Designing a minibinder against a Flavobacterium restriction endonuclease

The target is a restriction endonuclease, a DNA-cutting enzyme, from Flavobacterium. The sequence used here may represent just one domain.

Target sequence: MKSNIQAHLPKQIIVETSSENLYIVDYKKINGGDVEVLEDEPDVNYVHLKNAEGVCVCFTGFKDNALEIEAGFYSQQCECVVFPESCIETDWVLFIECKYSKDLKTASDVKNGYPKKMIDQVVESVKYFRGREIIGSNKRVNGILAIPTLMEEFSAFMFSPDLFLEILLQHKVKIRATNSAIIKSEKRITI

Starting binder, 63 residues: MLLEIVEKFYEKIDKKFDKLEKVFSKLGDDGKKEKKKLLKEFRKEVNKDFKEAKKMIEEELNQ

Backbone model:
């Protein structure tokens, strides 16, 4: 996976880390910066990857227009991808999309299972990676739709069964609205 | 707690999907009718689990 990203997306920067806590921040939404992975808790809202076992992982954040289809034409994209440094086909992969909204109406749309733009950004990123053979065409992956500004409000959120099953069965993406994940090993991540 | 209800729901779905994938892998390409039957049963079980979880969430919020 790492070498395939470098071959097909040579502008991507891959960060390696084994920190027990990883904090992902989309600074594009905050100050016009980049999507970053931090090893220390920031003073801004974040996606939290809990990595108590110290699994070595790769992180790559997408700048605007990172997923080029052809000159001047780009795929929809999520914010970043995380995967074990071991890069084995049976290892997990995590695609993350973030939105920084404090509006309960926007959160209710996400909570009621119609976050189509965020889902499209994850699914289209996965399709792009499969189309470039960066990941296997039949590989099941994980997708997080995060709204870090609503950390406590996510406790009751569930996608409708039809939407969850559609994404899982048609696109082989296990999707969840959450602001955190638990890295158990190179083979297991709990979202 | 509300979070615990949601996590328990997804854990149930994960276990059922993992079982489904194992059976699909054993059936191969020739098991199309059986795969369709299993998918229908899986969807029905997921819908049942969802309704139960939603009911538990509603009860918790109405206390």
């Amino acid at each position: 996976m790492k070498s395939n990203i470098q071959a097909h997306l040579p502008k991507q920067i891959i960060v390696e880390t084994s920190s027990e806590n990883l904090y992902i921040v989309d600074y594009k939404k905050i100050n016009g910066g980049d999507v970053e992975v931090l090893e220390d808790e920031p003073d801004v809202n974040y996606v939290h990857l809990k990595n108590a076992e110290g699994v070595c992982v790769c992180f790559t954040g997408f700048k605007d227009n990172a997923l080029e289809i052809e000159a001047g034409f780009y795929s929809q994209q999520c914010e970043c991808v995380v995967f074990p440094e071991s890069c084995i086909e049976t290892d997990w992969v995590l695609f993350i999309e973030c939105k920084y909204s404090k509006d309960l109406k926007t959160a209710s749309d996400v909570k009621n299972g119609y976050p189509k733009k965020m889902i499209d950004q994850v699914v289209e990123s996965v399709k792009y990676f499969r189309g470039r053979e960066i990941i296997g065409s039949n590989k099941r992956v994980n997708g997080i739709l995060a709204i870090p500004t609503l950390m406590e409000e996510f406790s009751a959120f569930m996608f409708s069964p039809d939407l969850f099953l559609e994404i899982l069965l048609q696109h082989k993406v296990k999707i969840r609205a959450t602001n955190s994940a638990i890295i158990k090993s190179e083979k297991r991540i709990t979202i | 707690m509300l979070l615990e209800i949601v996590e328990k729901f997804y854990e149930k779905i994960d276990k059922k999907f993992d079982k489904l994938e194992k059976v699909f892998s054993k059936l191969g390409d020739d098991g199309k009718k059986e795969k369709k039957k299993l998918l229908k049963e899986f969807r029905k079980e997921v819908n049942k689990d969802f309704k139960e979880a939603k009911k538990m969430i509603e009860e918790e919020l109405n206390q």

The site is a largely hydrophobic patch that includes the target's Ala156, Met158, Pro161, Phe164, Leu165, Leu168 and Leu169, along with the charged Arg140, Asp162, Lys174 and Arg176. The binder lays two helices across it, and every substitution below is in the binder. All structures and outcomes are computational predictions, not assay measurements.

The first mutant, p.Phe17Tyr/p.Asn47Lys, is predicted to engage the target more strongly than the starting design. On helix 1, Tyr17 rests against the target's Arg140, Leu168 and Leu169, as phenylalanine did. On helix 2, Asn47 only grazed Pro161, whereas the longer lysine lies against target Pro161 and Leu165 and forms a salt bridge with Asp162. The binder's Phe42 and Arg43 also reach Leu169, though its Val6 leaves Met158. The new charge pair is a plausible benefit, but the substitutions are not tested separately. Both are carried forward.

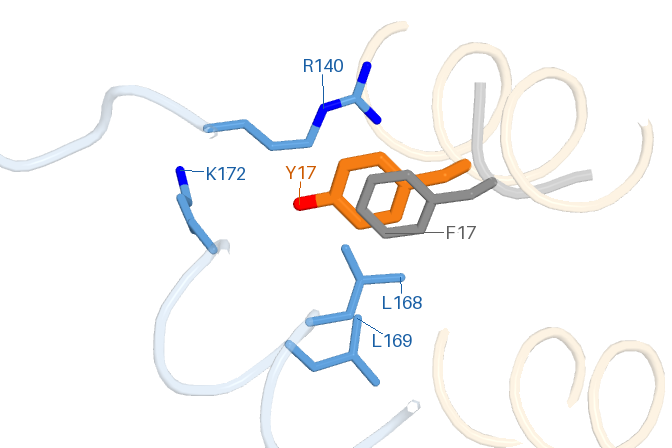
Close-up of p.Phe17Tyr, with the old side chain in gray, the new one in orange, and target Arg140, Leu168, Leu169 and Lys172 in blue. Only one of the repeated predictions is pictured each time, with dashes for its possible hydrogen bonds; the description keeps to bonds found in a majority of the models.

Mutant p.Leu3Lys/p.Glu7Asp has higher predicted affinity than the best design so far. Both original helix 1 residues were only marginally in contact with target Arg176. Asp7 now forms a salt bridge with it, suggesting that the shorter acid places its charge better. Lys3 settles against target Ser155, although it brings a positive charge near Arg176, and binder Val6 returns to Met158. The pair is kept, with the credit undivided.

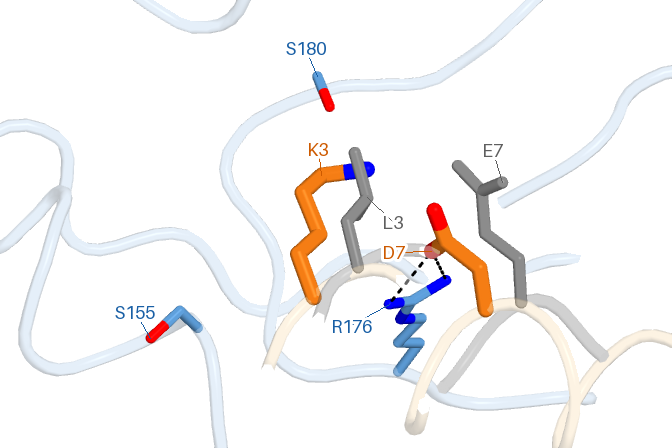
Close-up of p.Leu3Lys/p.Glu7Asp with target Ser155, Arg176 and Ser180.

With p.Leu39Phe/p.Lys47Asn, much of the predicted affinity is lost. Phe39 on helix 2 touches target Leu169, as leucine did. Asn47 retains Pro161 but gives up Leu165 and the salt bridge to Asp162. The binder's Arg43 takes over that bridge, while it and Phe42 lose Leu169, and Phe42 also loses Leu168. Removing the lysine, adding bulk at position 39, or both may loosen this helix. Neither substitution is kept.

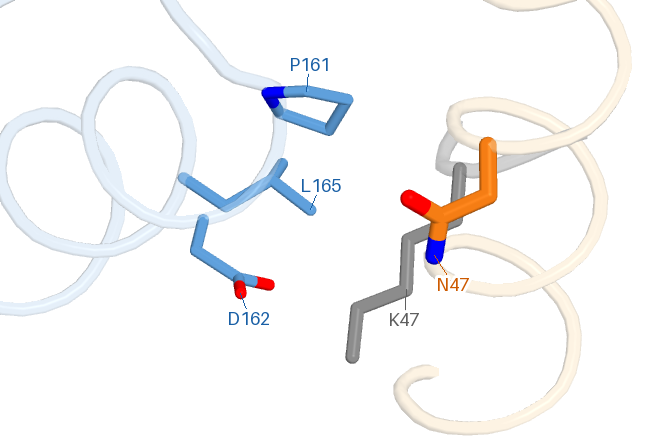
Close-up of p.Lys47Asn with target Pro161, Asp162 and Leu165.

Modelled engagement falls sharply with p.Phe50Met. The Phe50 ring on helix 2 spans the target's Met158, Ser160, Pro161 and Phe164, but methionine reaches only Pro161. Binder Val6 and Phe9 also come away from Met158, and new contacts elsewhere, including a salt bridge from Lys3 to target Glu152, do not compensate. A flexible hydrophobic chain seems a poor replacement for a broad, flat ring, and Phe50 stays.

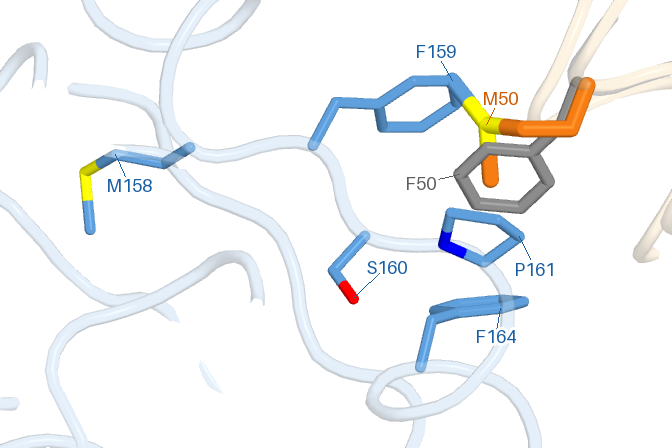
Close-up of p.Phe50Met with target Met158, Phe159, Ser160, Pro161 and Phe164.

For p.Val46Met, predicted affinity is far lower than for the best design so far. Val46 on helix 2 sits against target Phe164 and Leu165. Methionine keeps Leu165 but trades Phe164 for Pro161, while binder Phe42 and Arg43 lose their hold on Leu169. The longer side chain probably props the helix away from the surface, and it is dropped.

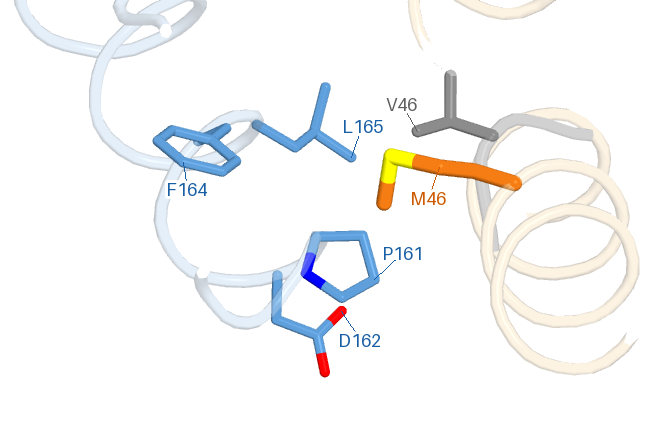
Close-up of p.Val46Met with target Pro161, Asp162, Phe164 and Leu165.

As a result of p.Val46Trp, a large amount of predicted affinity is lost. Tryptophan also contacts target Pro161 and Leu165 in place of valine's Phe164 and Leu165, and the whole binder shifts. Its Ile13 separates from Phe164, and its Phe42 from Leu168 and Leu169. Taken with the methionine result, this suggests that the space suits a compact residue. Val46 remains.

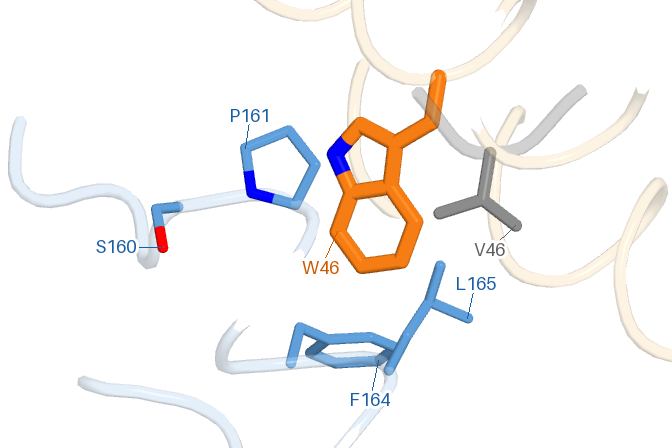
Close-up of p.Val46Trp with target Ser160, Pro161, Phe164 and Leu165.

Predicted engagement by p.Glu21Gln/p.Phe42Thr is greatly weakened. Before the change, Glu21 on helix 1 pairs with target Arg140, and Phe42 on helix 2 covers Leu165, Leu168 and Leu169. The mutant cannot be placed reliably on the target, so its contacts are unknown. It removes both a charge and a large hydrophobic ring, and either loss could matter. Both substitutions are discarded.

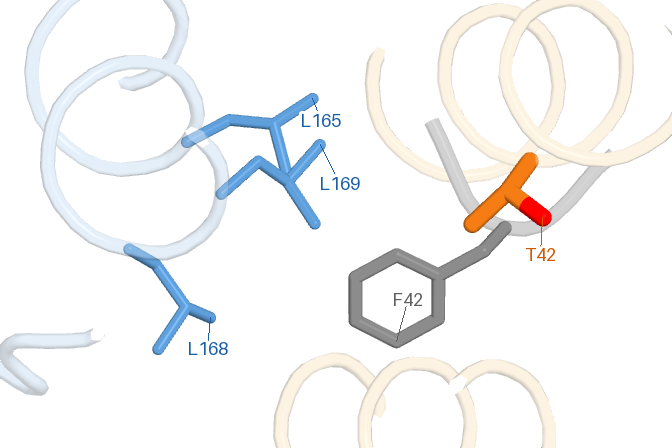
Close-up of p.Phe42Thr with target Leu165, Leu168 and Leu169.

Mutant p.Phe50Tyr shows higher computed affinity than the best design so far. Tyrosine preserves the ring's contacts with target Met158, Ser160 and Pro161, though not Phe164, and binder Lys54 now leans on Met158. Unlike methionine, it retains the aromatic shape that this surface appears to favor. No hydrogen bond from the hydroxyl to the target is seen, so the contacts only partly explain the gain. Tyr50 is carried forward.

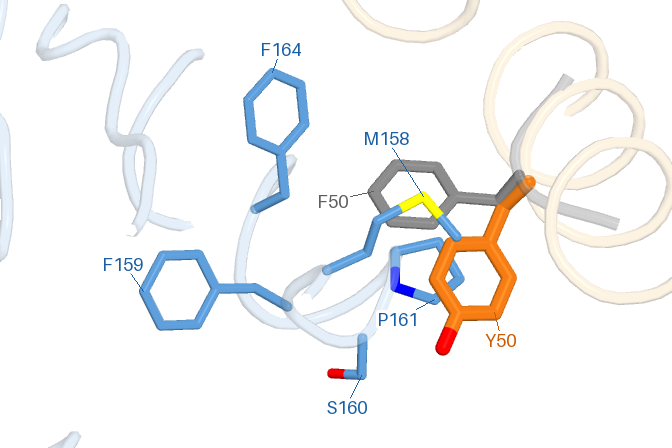
Close-up of p.Phe50Tyr with target Met158, Phe159, Ser160, Pro161 and Phe164.

With p.Phe9Trp, predicted affinity is gained. Phe9 on helix 1 touched target Met158, and the larger indole extends to Phe164 as well. Nearby, binder Val6 meets Arg176, and Tyr10 presses against target Ile175 and hydrogen bonds to its backbone. Binder Glu21 loses its salt bridge to Arg140, but fuller hydrophobic coverage and a better seated helix apparently outweigh that. Trp9 is kept.

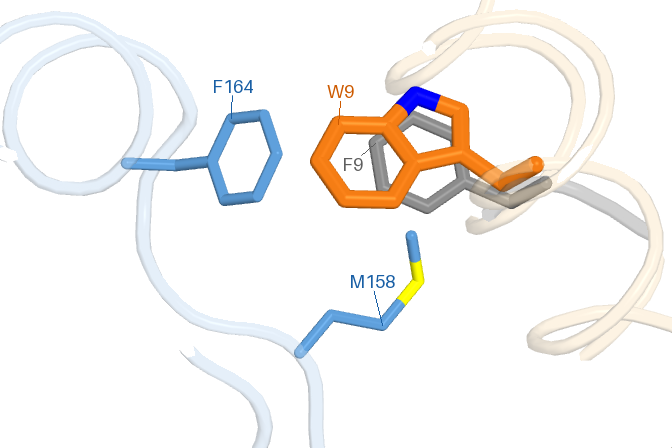
Close-up of p.Phe9Trp with target Met158 and Phe164.

Modelled engagement is essentially unchanged by p.Glu21Asp. Glu21 now only brushes target Arg140, and the shorter aspartate makes no consistent contact with the target. There seems to be little interaction left to lose here, and the best design so far retains glutamate.

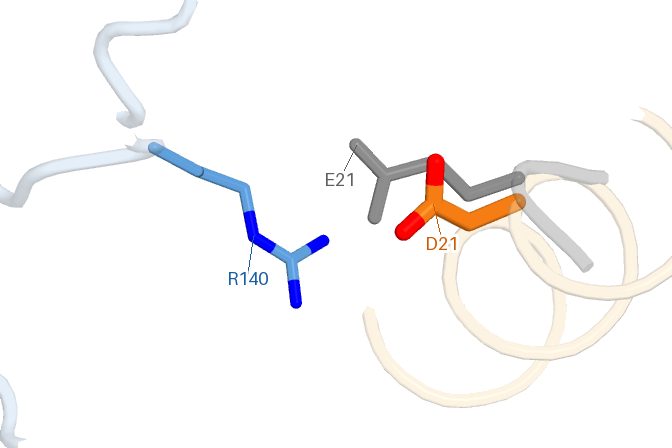
Close-up of p.Glu21Asp with target Arg140.

Mutant p.Glu21Asp/p.Leu39Ile has a predicted affinity similar to that of the best design so far. Here Asp21 does form a salt bridge with target Arg140, while Ile39 only skims the Leu169 that leucine sat against. A small gain may offset a small loss, or both contacts may matter little. Neither substitution is adopted.

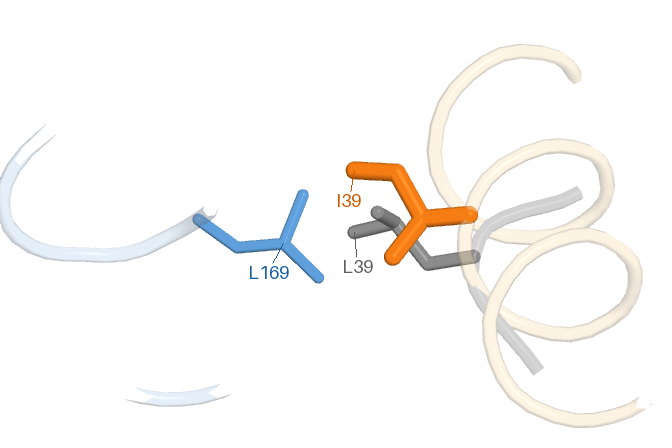
Close-up of p.Leu39Ile with target Leu169.

As a result of p.Leu2Phe/p.Val46Thr, predicted affinity drops steeply. Leu2, at the start of helix 1, had rested on target Ala156, and Val46 on Leu165. No dependable bound arrangement emerges for the mutant. Phenylalanine may be too bulky, or threonine, though about the size of valine, may put a hydroxyl against a nonpolar surface. The two explanations cannot be separated, and the pair is dropped.

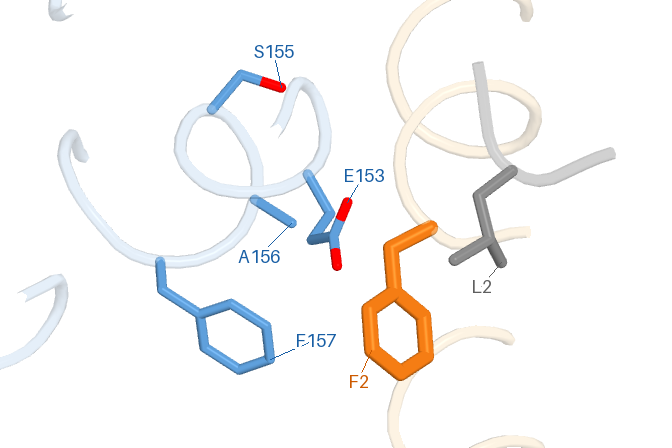
Close-up of p.Leu2Phe with target Glu153, Ser155, Ala156 and Phe157.

Predicted engagement stays about the same with p.Arg43Lys. Like arginine, lysine on helix 2 lies across target Leu165 and Leu169, presumably using the hydrocarbon part of its side chain. Binder Phe42 loses Leu169, while Glu21 regains its salt bridge to Arg140. Either long basic residue seems to serve, and Arg43 stays.

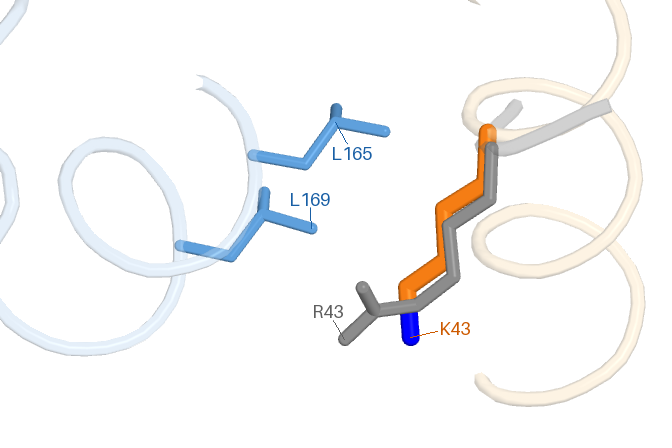
Close-up of p.Arg43Lys with target Leu165 and Leu169.

For p.Tyr17Gly, computed affinity is far lower than for the best design so far. Tyrosine covers target Arg140, Leu168 and Leu169, whereas glycine has no side chain and holds none of them. Binder Val6 also loses Arg176, and a restored salt bridge from Glu21 to Arg140 does not rescue the mutant. The missing ring is the likely cause, perhaps compounded by glycine's tendency to destabilize helices. Tyr17 is retained.

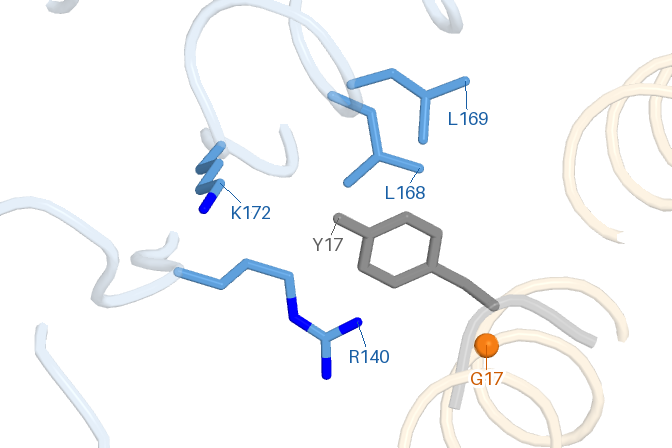
Close-up of p.Tyr17Gly with target Arg140, Leu168, Leu169 and Lys172.

With p.Lys12Leu, predicted affinity is neither gained nor lost to any clear degree. Neither residue at this helix 1 position makes lasting contact with the target, so the added hydrophobic surface presumably has no partner there. Lys12 remains.

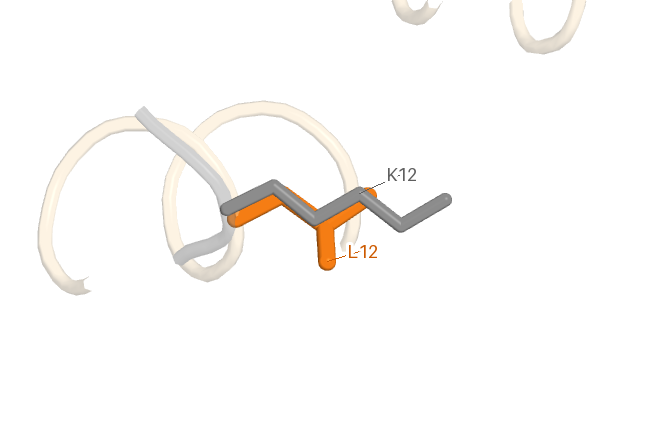
Close-up of p.Lys12Leu, with no target residue near enough to be drawn.

Modelled engagement by p.Arg43Lys/p.Lys47Met weakens greatly. Met47 still touches target Pro161 but cannot form lysine's salt bridge with Asp162. Lys43 holds Leu165 without Leu169, and binder Phe42 and Val6 lose Leu169 and Arg176, respectively. Since p.Arg43Lys alone made little difference, the loss of charge at position 47 is the likely cause, in keeping with the earlier mutant that restored asparagine there. Neither substitution is kept.

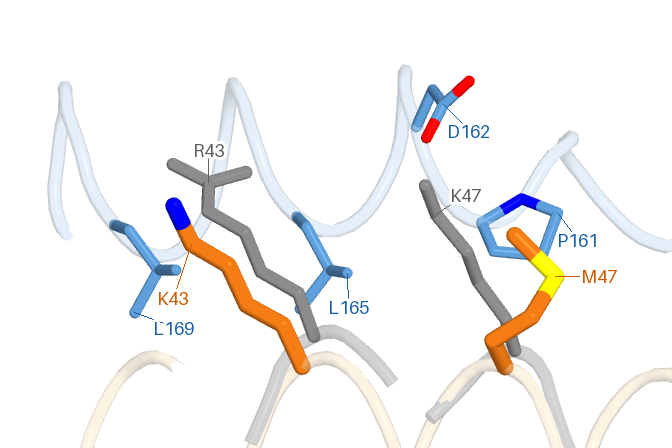
Close-up of p.Arg43Lys/p.Lys47Met with target Pro161, Asp162, Leu165 and Leu169.

Mutant p.Leu2Ile has lower predicted affinity than the best design so far. Isoleucine still meets target Ala156, but binder Val6 loses Arg176 and Tyr10 loses its packing against Ile175. Branching closer to the backbone may alter how the start of helix 1 sits, although the contact at position 2 itself does not explain the decline. Leu2 stays.

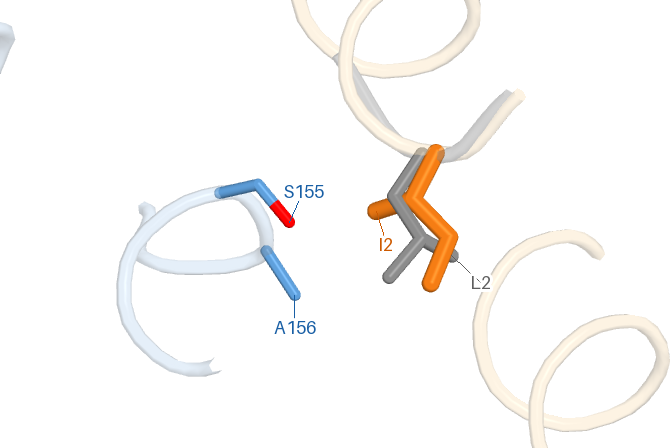
Close-up of p.Leu2Ile with target Ser155 and Ala156.

The best design overall is p.Leu3Lys/p.Glu7Asp/p.Phe9Trp/p.Phe17Tyr/p.Asn47Lys/p.Phe50Tyr. It is predicted to bind far better than the starting design, and its interface is modelled with confidence.

Final sequence: MLKEIVDKWYEKIDKKYDKLEKVFSKLGDDGKKEKKKLLKEFRKEVKKDYKEAKKMIEEELNQ

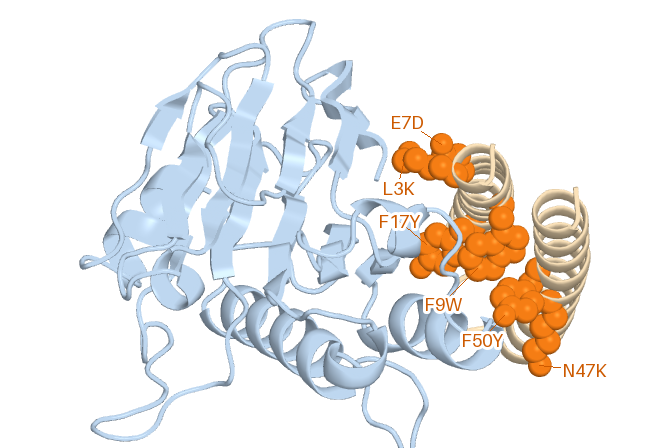
The whole final complex, with the target in pale blue, the binder in pale orange and the side chains that differ from the start as orange spheres.

For this target, the predictions favor aromatic rings over the hydrophobic patch: binder Trp9 against Met158 and Phe164, Tyr50 against Met158 and Pro161, and a ring at position 17 against Arg140, Leu168 and Leu169. Binder Phe42 covers the target's Leu165, Leu168 and Leu169, and Tyr10 reaches the backbone of Ile175, though neither is tested alone. Position 46 does best with a compact, nonpolar valine, and position 2 with leucine.

Around that core, the predictions favor complementary charges, most clearly binder Lys47 opposite target Asp162. The final design also pairs its Asp7, Asp14 and Asp18 with the target's Arg176, Lys174 and Arg140, respectively, although their individual contributions are unknown. Conservative changes at positions 21, 39 and 43 appear tolerated, as does leucine at position 12. The changes to avoid, on these predictions, are added bulk at position 46, loss of the ring at 17 or 50, an uncharged residue at 47 and isoleucine at 2.